Target, a P27 family phage terminase small subunit: MKNSEKTPKPPQNLSLSARKAWKTLILEYQIEDAAGLRLLGEFCHALDRAEEARAKIRDEGTTFKDRFGQLRENPSVAVERGSVQTMLACLKSLNLDLEPLQPRPGRPPGK

Starting nanobody, numbered sequentially along the chain: QVQLVESGGGMVQPGGSLRLSCAASGFRFSLYQMAWVRRAPGKGPEWVSTISGLVGTTYYADSVKGRFTISRDNAKNTLYLQMNSLKPEDTALYYCARGDPLGLLIGVSDVVYWGQGTQVTVSS

Folding the sequences together gives this model.
């Protein structure tokens, strides 16, 4: 139980949006342990990177032509993709399944 | 299984207001961007509005900006659409829609799940 505070403080240098995500996930999923809070911090930094990359992609497009006329991928596409992958990995490590696991016929108990 | 159940539709006069609700179940609601999509008689689906799950960032089609407000309550797994200053061209079947997790959902092509819809009719 938190004595004088409602939620743990977020890491420094998060955007306002990422700080809202921090609070939402802690309150909804009751993340209180040090390892979980560190993973949530990594998730929130990745969220900021993903949102920043998406803004650049919206403004610049996913590709551009270099000075030789060759089509090149906007570097922000790779940043966005990697940031989302980091976010998904953090959720998996926090045991926050994105979809419910399907029931499966399993091995009998004791195997 | 994903379930999306819309409610709150009805008949109103031009200039009136309605508030739509969507009850969601079967997935971790707070991690998904959610959207409203509408289908007018004889037309294809039209994206109306999107709200992100964790951040609450909102996006609107130009045709509804300033009149419609999307919101969500993650504790209740419920999506809302407040519709003000309604016009006859807003008459449509309104669907609650869900996309991929953590993905940006603007437009109808990224919709993965749809509800059954709730009818909104605006006429004098």
């Amino acid at each position: 139980m938190k004595n004088s505070e409602k939620t743990p403080k977020p890491p420094q240098n998060l955007s306002l949006s990422a700080r809202k995500a921090w609070k939402t996930l802690i309150l909804e999923y009751q993340i209180e342990d040090a390892a979980g809070l560190r993973l949530l911090g990594e998730f929130c930094h990745a969220l900021d990177r993903a949102e920043e990359a998406r803004a650049k992609i919206r403004d610049e497009g996913t590709t551009f032509k270099d000075r030789f006329g060759q089509l090149r991928e906007n570097p922000s596409v790779a940043v966005e993709r990697g940031s989302v992958q980091t976010m998904l990995a953090c959720l998996k490590s926090l045991n926050l399944d994105l979809e419910p696991l399907q029931p499966r016929p399993g091995r009998p108990p004791g195997k | 299984q994903v379930q999306l159940v819309e409610s709150g539709g009805g008949m109103v006069q031009p200039g009136g207001s309605l508030r739509l609700s969507c009850a969601a179940s079967g997935f971790r609601f707070s991690l998904y961007q959610m959207a409203w999509v509408r289908r007018a008689p004889g037309k294809g689906p039209e994206w109306v509005s999107t709200i992100s799950g964790l951040v609450g960032t909102t996006y609107y089609a130009d045709s509804v900006k300033g009149r419609f407000t999307i919101s969500r309550d993650n504790a209740k797994n419920t999506l809302y659409l407040q519709m003000n200053s309604l016009k006859p061209e807003d008459t449509a079947l309104y669907y609650c829609a869900r996309g991929d997790p953590l993905g940006l959902l603007i437009g109808v092509s990224d919709v993965v799940y749809w509800g059954q819809g709730t009818q909104v009719t605006v006429s004098s």

Nothing here has been measured at the bench; the structures and all changes in binding are computational predictions.

## Mutant 1: position 31

In the binder's CDR1, the mutation is leucine 31 to phenylalanine. The leucine only grazes target Leu25, Tyr29 and Leu98.

Predicted affinity increases, and this mutant becomes the template, the design on which further mutations are made. Phe31 rests against target Leu25, Tyr29, Leu91 and Leu98, so the larger ring probably fills a hydrophobic hollow that leucine leaves partly empty.

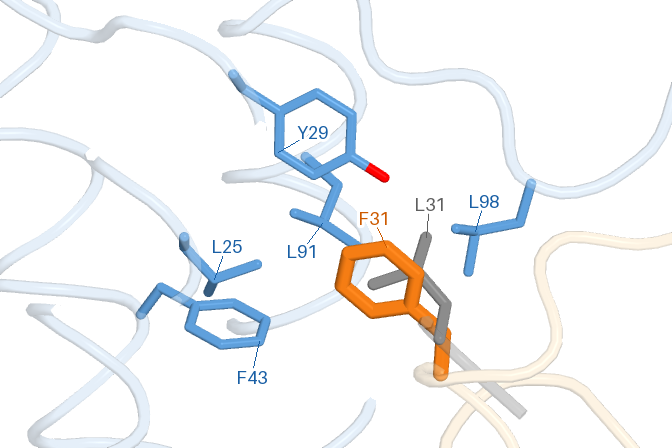
Leucine 31 (gray) to phenylalanine (orange), with target Leu25, Tyr29, Phe43, Leu91 and Leu98 (blue). Only one of the repeated predictions is pictured each time, with dashes for its possible hydrogen bonds; the text counts only contacts that most of the models share.

## Mutant 2: positions 55 and 102

Valine 55 to glutamine in CDR2 accompanies leucine 102 to tyrosine in CDR3. The valine touches target Ser17 and Leu47. The leucine lies against target Phe43, Met87 and Leu88, its backbone hydrogen-bonded to Arg54.

The pair is predicted to destabilize the complex severely and is dropped. No reliable binding geometry emerges. Both mutations bring polar groups to largely nonpolar surfaces, and either could be responsible.

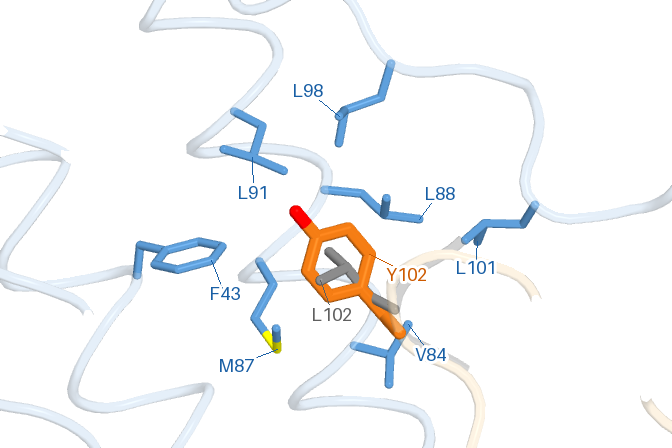
Leucine 102 to tyrosine, with target residues including Phe43, Met87 and Leu88.

## Mutant 3: position 28

Arginine 28 to valine replaces a CDR1 residue that hydrogen-bonds to target Tyr29 and the Asp97 backbone and leans on Leu98.

Predicted affinity is essentially unchanged, so the template keeps arginine. Val28 still touches target Leu98 and forms a backbone-to-backbone hydrogen bond with it, perhaps offsetting the lost bonds.

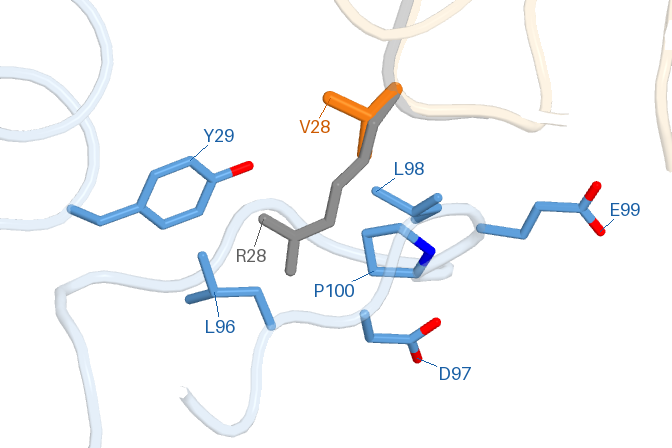
Arginine 28 to valine, beside target Tyr29 and Leu96 through Pro100.

## Mutant 4: positions 30 and 106

This mutant combines serine 30 to arginine in CDR1 with isoleucine 106 to leucine in CDR3. The old residues just reach target Glu28 and Ile57, respectively.

Together they are predicted to stabilize the complex, and both enter the template. Arg30 forms a salt bridge with target Glu28, while Leu106 finds no lasting partner. The charge pair is the more visible explanation, but the two contributions are not separated.

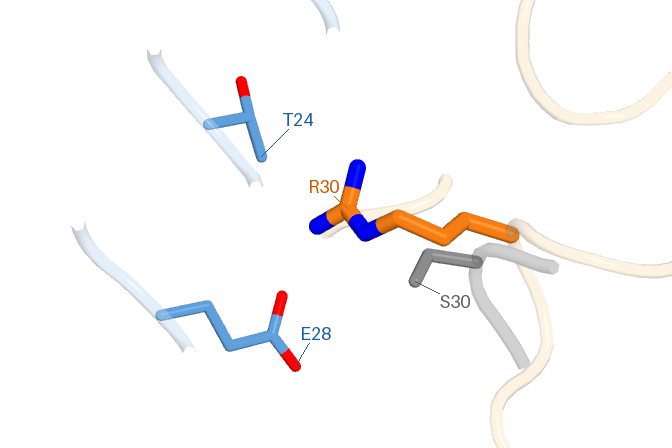
Serine 30 to arginine, with target Thr24 and Glu28.

## Mutant 5: positions 28 and 106

The mutations are arginine 28 to asparagine and leucine 106 to valine. The arginine hydrogen-bonds to target Tyr29 and the backbone of Asp97 and Leu98; the leucine has no persistent contact.

Predicted affinity decreases, and neither is kept. Asn28 preserves the backbone bonds but loses target Tyr29, and binder Leu104 comes away from target Arg54. The cost could come from either mutation.

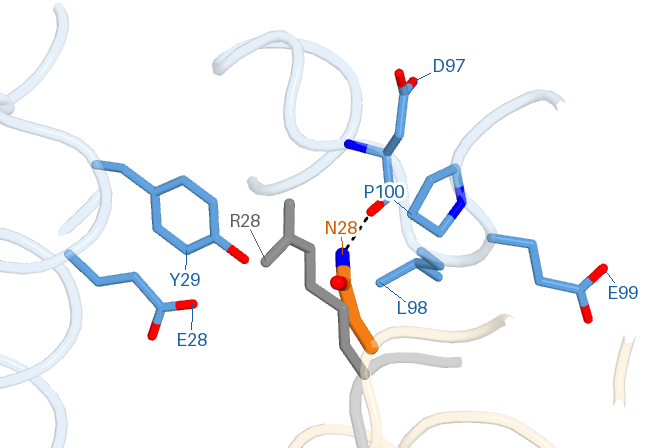
Arginine 28 to asparagine, near target Glu28, Tyr29 and Asp97 through Pro100.

## Mutant 6: positions 27 and 52

Phenylalanine 27 to arginine in CDR1 is paired with serine 52 to alanine in CDR2. The phenylalanine brushes target Leu98 and Glu99, and the serine brushes target Glu51.

There is little change in predicted affinity, and the template stands. Neither new residue holds a target contact, suggesting that both positions are peripheral.

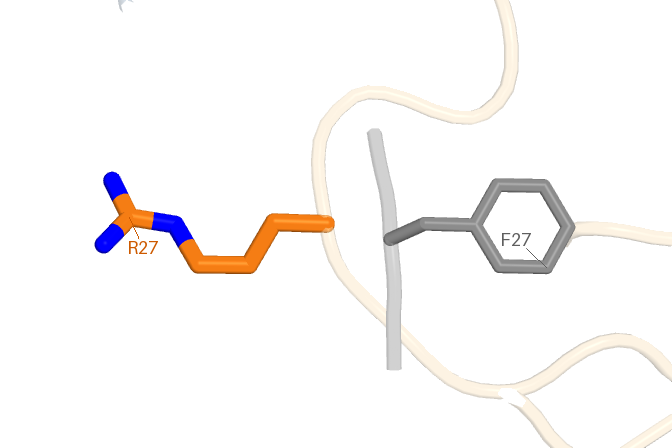
Phenylalanine 27 to arginine, with the old binder overlaid on the new pose and no target residue near enough to draw.

## Mutant 7: position 32

Tyrosine 32 to glycine removes a CDR1 side chain that lies on target Leu98 and hydrogen-bonds to Glu99.

Predicted affinity decreases sharply, so tyrosine stays. The mutant cannot be placed on the target with confidence. Glycine offers neither ring nor hydroxyl, and may also loosen the loop that presents binder Phe31.

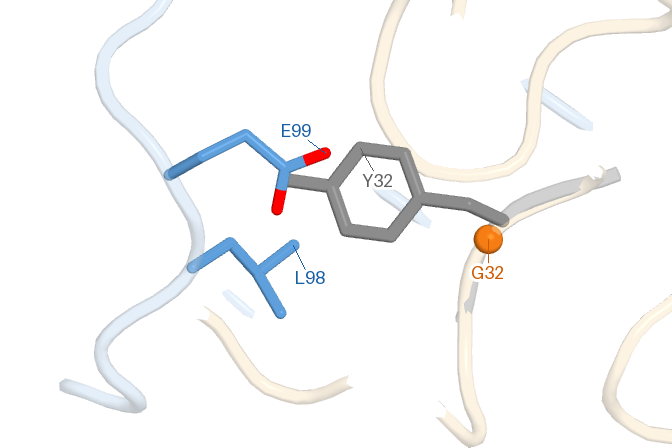
Tyrosine 32 to glycine, with target Leu98 and Glu99.

## Mutant 8: position 103

In CDR3, glycine 103 to aspartate alters a residue in faint contact with target Arg54.

The mutation is predicted to destabilize the complex and is set aside. Asp103 makes a backbone hydrogen bond to target Arg54 but brings its negative charge near target Glu51. The binder shifts and its Arg30 salt bridge breaks, possibly through repulsion or simple crowding.

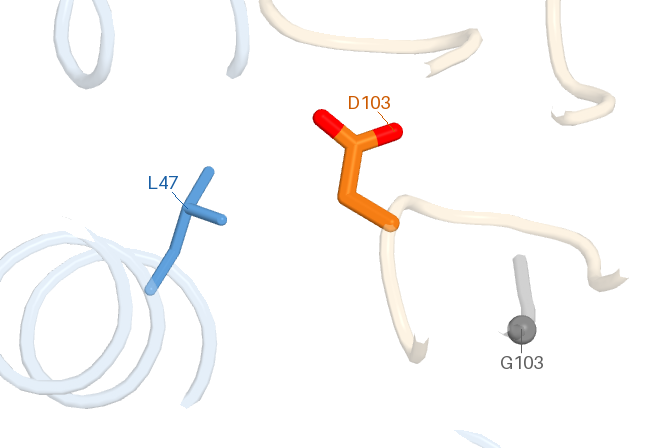
Glycine 103 to aspartate near target Leu47, with the old binder overlaid on the new pose.

## Mutant 9: position 103

Glycine 103 to tryptophan places an uncharged aromatic group at the same spot, on the fringe of target Arg54.

A large decrease in predicted affinity follows, and the template retains glycine. No dependable arrangement of the complex is found. Since acidic and aromatic replacements both lose ground, the loop may need glycine's small size or backbone freedom.

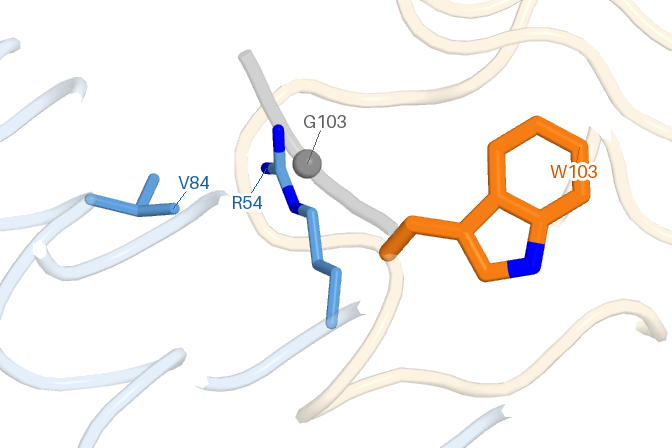
Glycine 103 to tryptophan, overlaid on the template's pose, with target Arg54 and Val84.

## Mutant 10: position 106

Leucine 106 to valine is now made alone. The leucine does not consistently touch the target.

Predicted affinity decreases, and leucine remains. Valine has no steady partner either, so contacts do not explain the result. This mutation could, however, account for the loss in mutant 5 without any help from Asn28 of that binder.

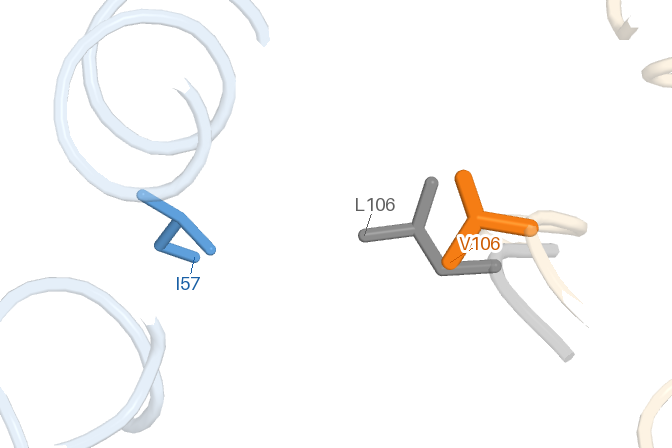
Leucine 106 to valine, with target Ile57.

## Mutant 11: position 27

Phenylalanine 27 to valine shrinks the CDR1 side chain that skims target Leu98 and Glu99.

The complex is predicted to be about as stable as before, and the template is unchanged. Val27 retains only a glancing contact with target Glu99. With arginine also tolerated in mutant 6, the ring appears dispensable.

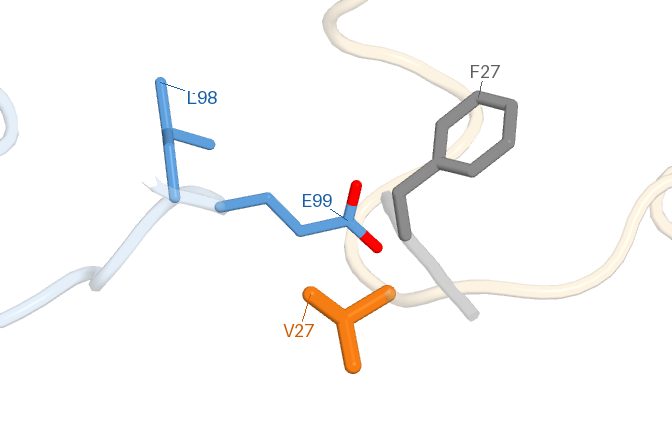
Phenylalanine 27 to valine, beside target Leu98 and Glu99.

## Mutant 12: position 31

Phenylalanine 31 to proline replaces the ring that sits among target Leu25, Tyr29, Phe43, Leu91 and Leu98.

This is predicted to destabilize the complex greatly and is not carried forward. The binding mode becomes uncertain. Proline probably cannot fill the hollow, and its constrained backbone may distort CDR1.

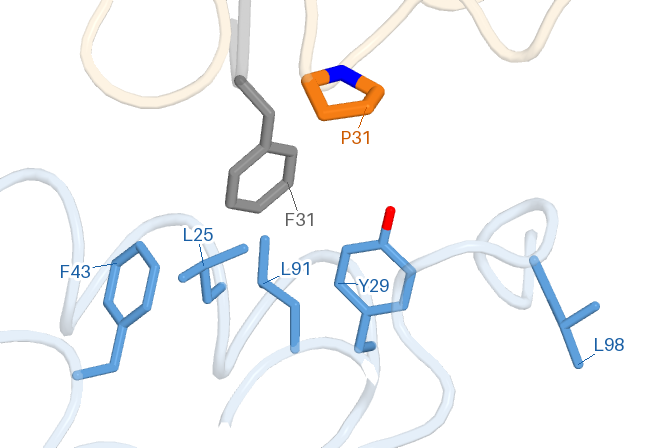
Phenylalanine 31 to proline, among target Leu25, Tyr29, Phe43, Leu91 and Leu98.

## Mutant 13: position 107

Glycine 107 to serine adds a small polar side chain at a CDR3 position with no regular target contact.

Predicted affinity increases, and Ser107 joins the template. The serine also stays clear of the target. Elsewhere, binder Leu102 gains contact with target Leu98, while binder Arg28 and Tyr32 lose some interactions. These changes give no clear explanation, although serine might steady the loop.

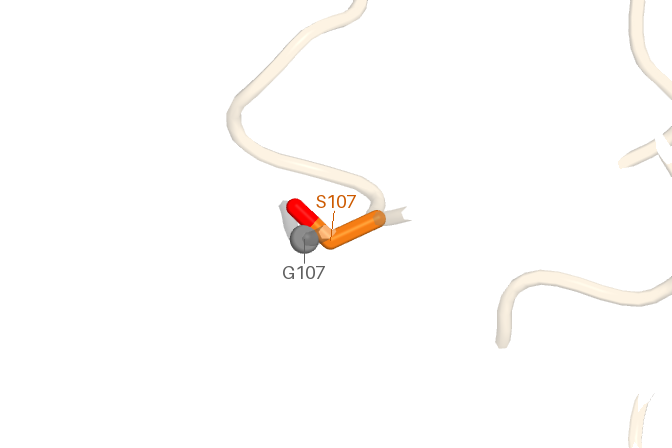
Glycine 107 to serine, with no target residue close enough to show.

## Mutant 14: positions 31 and 102

Phenylalanine 31 to methionine comes with leucine 102 to phenylalanine. The old ring occupies the hollow around target Tyr29, and the leucine touches target Met87, Leu88 and Leu98.

Predicted affinity decreases steeply; both mutations are discarded. Phe102 reaches target Phe43, Val84, Met87, Leu88 and Leu91, but Met31 keeps only target Leu25 and Leu98. The new ring may crowd the shared hydrophobic surface, or may simply fail to repay the packing lost at binder position 31.

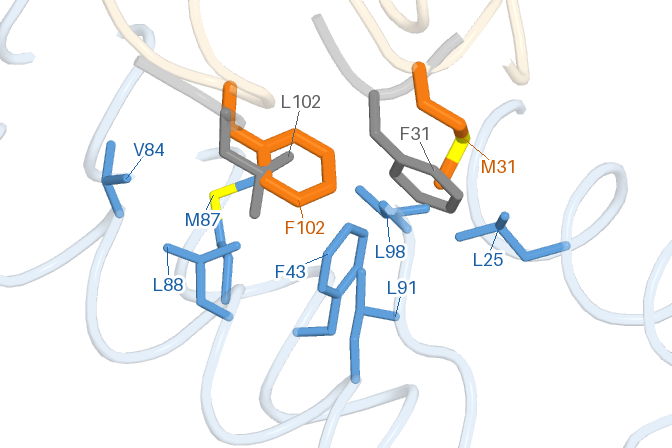
Phenylalanine 31 to methionine and leucine 102 to phenylalanine, with target residues including Leu25, Phe43, Met87 and Leu91.

## Mutant 15: position 100

In CDR3, aspartate 100 to methionine changes a residue that scarcely meets target Leu101.

The mutation is predicted to stabilize the complex and is adopted. Met100 settles against that leucine, plausibly a better neighbour for it than a carboxylate. Binder Trp114 also gains contacts with target Gly106 and the Arg107 backbone, so some benefit may be indirect.

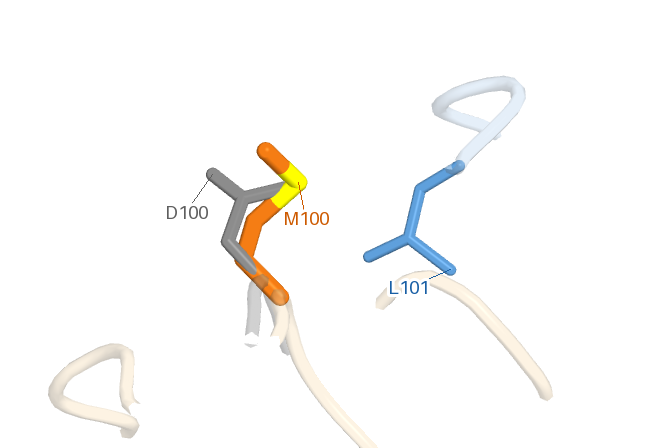
Aspartate 100 to methionine, with target Leu101.

## Mutant 16: position 112

Valine 112 to alanine trims a CDR3 residue lightly touching target Gln102 and Arg104.

Predicted affinity holds roughly level, and the template keeps valine. Ala112 makes similarly slight contact with target Arg104 and Pro105, so this side chain probably contributes little.

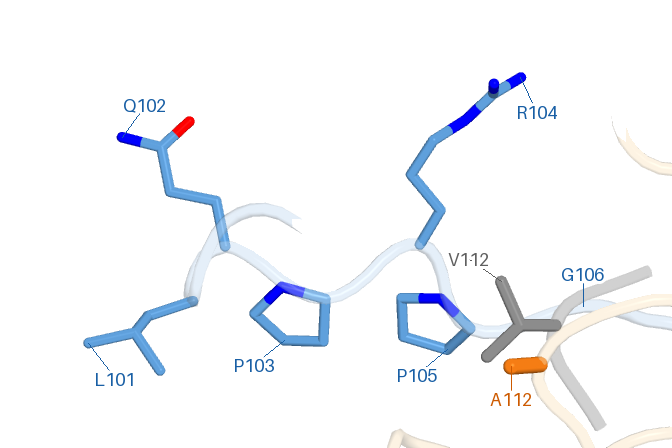
Valine 112 to alanine, alongside target Leu101 through Gly106.

## Mutant 17: positions 33, 100 and 104

Glutamine 33 to leucine in CDR1 is combined with methionine 100 to arginine and leucine 104 to phenylalanine in CDR3. The glutamine grazes target Arg54, the methionine rests on target Leu101, and the old leucine lies against target Arg54.

Predicted affinity increases, and all three pass into the template. Leu33 presses against target Arg54, Phe104 spans target Arg54, Ile57 and Glu80, and Arg100 has no stable contact. In the binder's framework, Trp47 and Asp62 engage target Arg58. Better packing around target Arg54 may outweigh the lost methionine contact, though no single mutation can be credited.

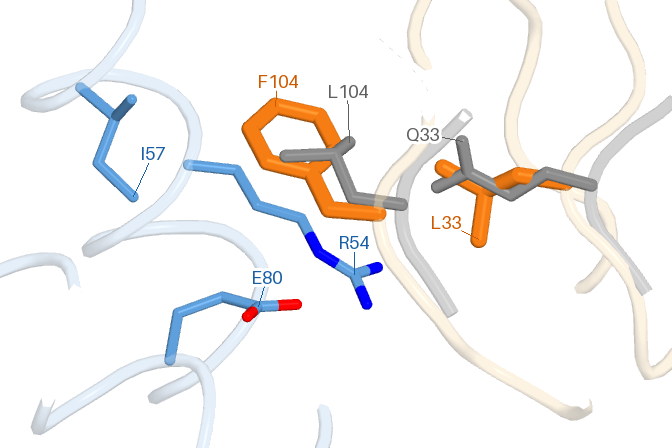
Glutamine 33 to leucine and leucine 104 to phenylalanine, with target Arg54, Ile57 and Glu80.

## Mutant 18: positions 28, 102 and 104

The mutations are arginine 28 to isoleucine, leucine 102 to isoleucine and phenylalanine 104 to glutamine. On the target, the arginine contacts Tyr29 and Leu98; the leucine, Phe43, Met87 and Leu88; and the phenylalanine, Arg54, Ile57 and Glu80.

The set is predicted to destabilize the complex heavily, leaving the template as it is. No trustworthy pose results. Branching near the backbone at 102 and loss of the ring at 104 are plausible causes, as position 28 has tolerated valine, but neither is isolated.

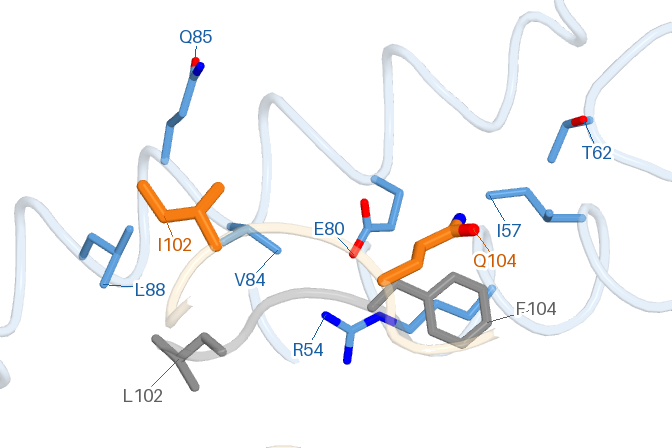
Leucine 102 to isoleucine and phenylalanine 104 to glutamine, overlaid on the template's pose, with target residues including Arg54, Ile57, Glu80 and Leu88.

## Mutant 19: position 31

Phenylalanine 31 to isoleucine puts a branched aliphatic group where the ring meets target Leu25, Tyr29, Phe43, Leu91 and Leu98.

Predicted affinity decreases, and phenylalanine is retained. Ile31 only skims target Leu91 and Leu98. As with leucine, hydrophobicity seems insufficient without the ring's reach and flat face.

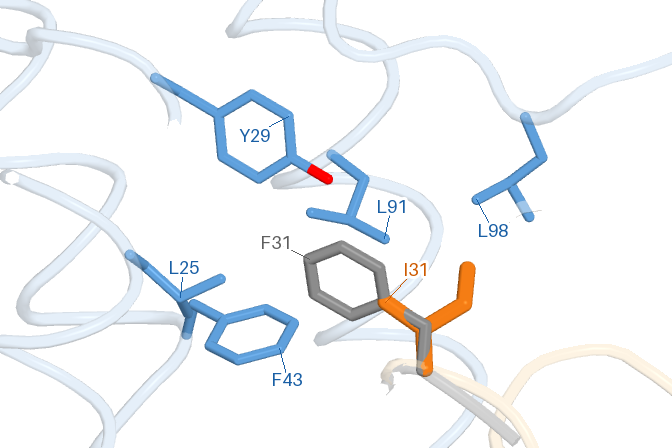
Phenylalanine 31 to isoleucine, among target Leu25, Tyr29, Phe43, Leu91 and Leu98.

## What the predictions favor

Mutant 17 ranks highest, with predicted affinity far above that of the starting nanobody: QVQLVESGGGMVQPGGSLRLSCAASGFRFRFYLMAWVRRAPGKGPEWVSTISGLVGTTYYADSVKGRFTISRDNAKNTLYLQMNSLKPEDTALYYCARGRPLGFLLSVSDVVYWGQGTQVTVSS

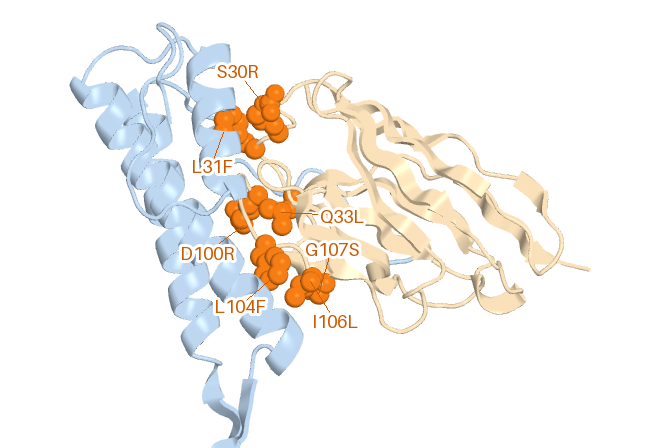
The whole final complex, with the target pale blue, the binder pale orange and side chains that differ from the start as orange spheres.

The predictions favor a binder that covers the target's hydrophobic surface around Phe43 with an aromatic ring at position 31 and a leucine at 102, although 102 is only varied alongside other positions. Binder Leu54 and Val55 extend this nonpolar contact to target Leu47.

Around that core, the modelled interface pairs complementary groups. Binder Arg30 meets target Glu28, binder Tyr32 and Arg98 meet target Glu99, and binder Asp62 meets target Arg58. Nonpolar side chains at binder positions 33 and 104 lie against target Arg54. CDR3 also does best with glycine at 103, leucine at 106 and serine at 107, despite little direct contact, whereas binder positions 27, 28 and 112 accept some substitution.

The predictions argue against replacing the binder's ring at 31 with an aliphatic residue or proline, stripping the side chain from 32, adding bulk or negative charge at 103, and shortening 106 to valine. They also disfavor introducing polar groups at 55 and 102 together.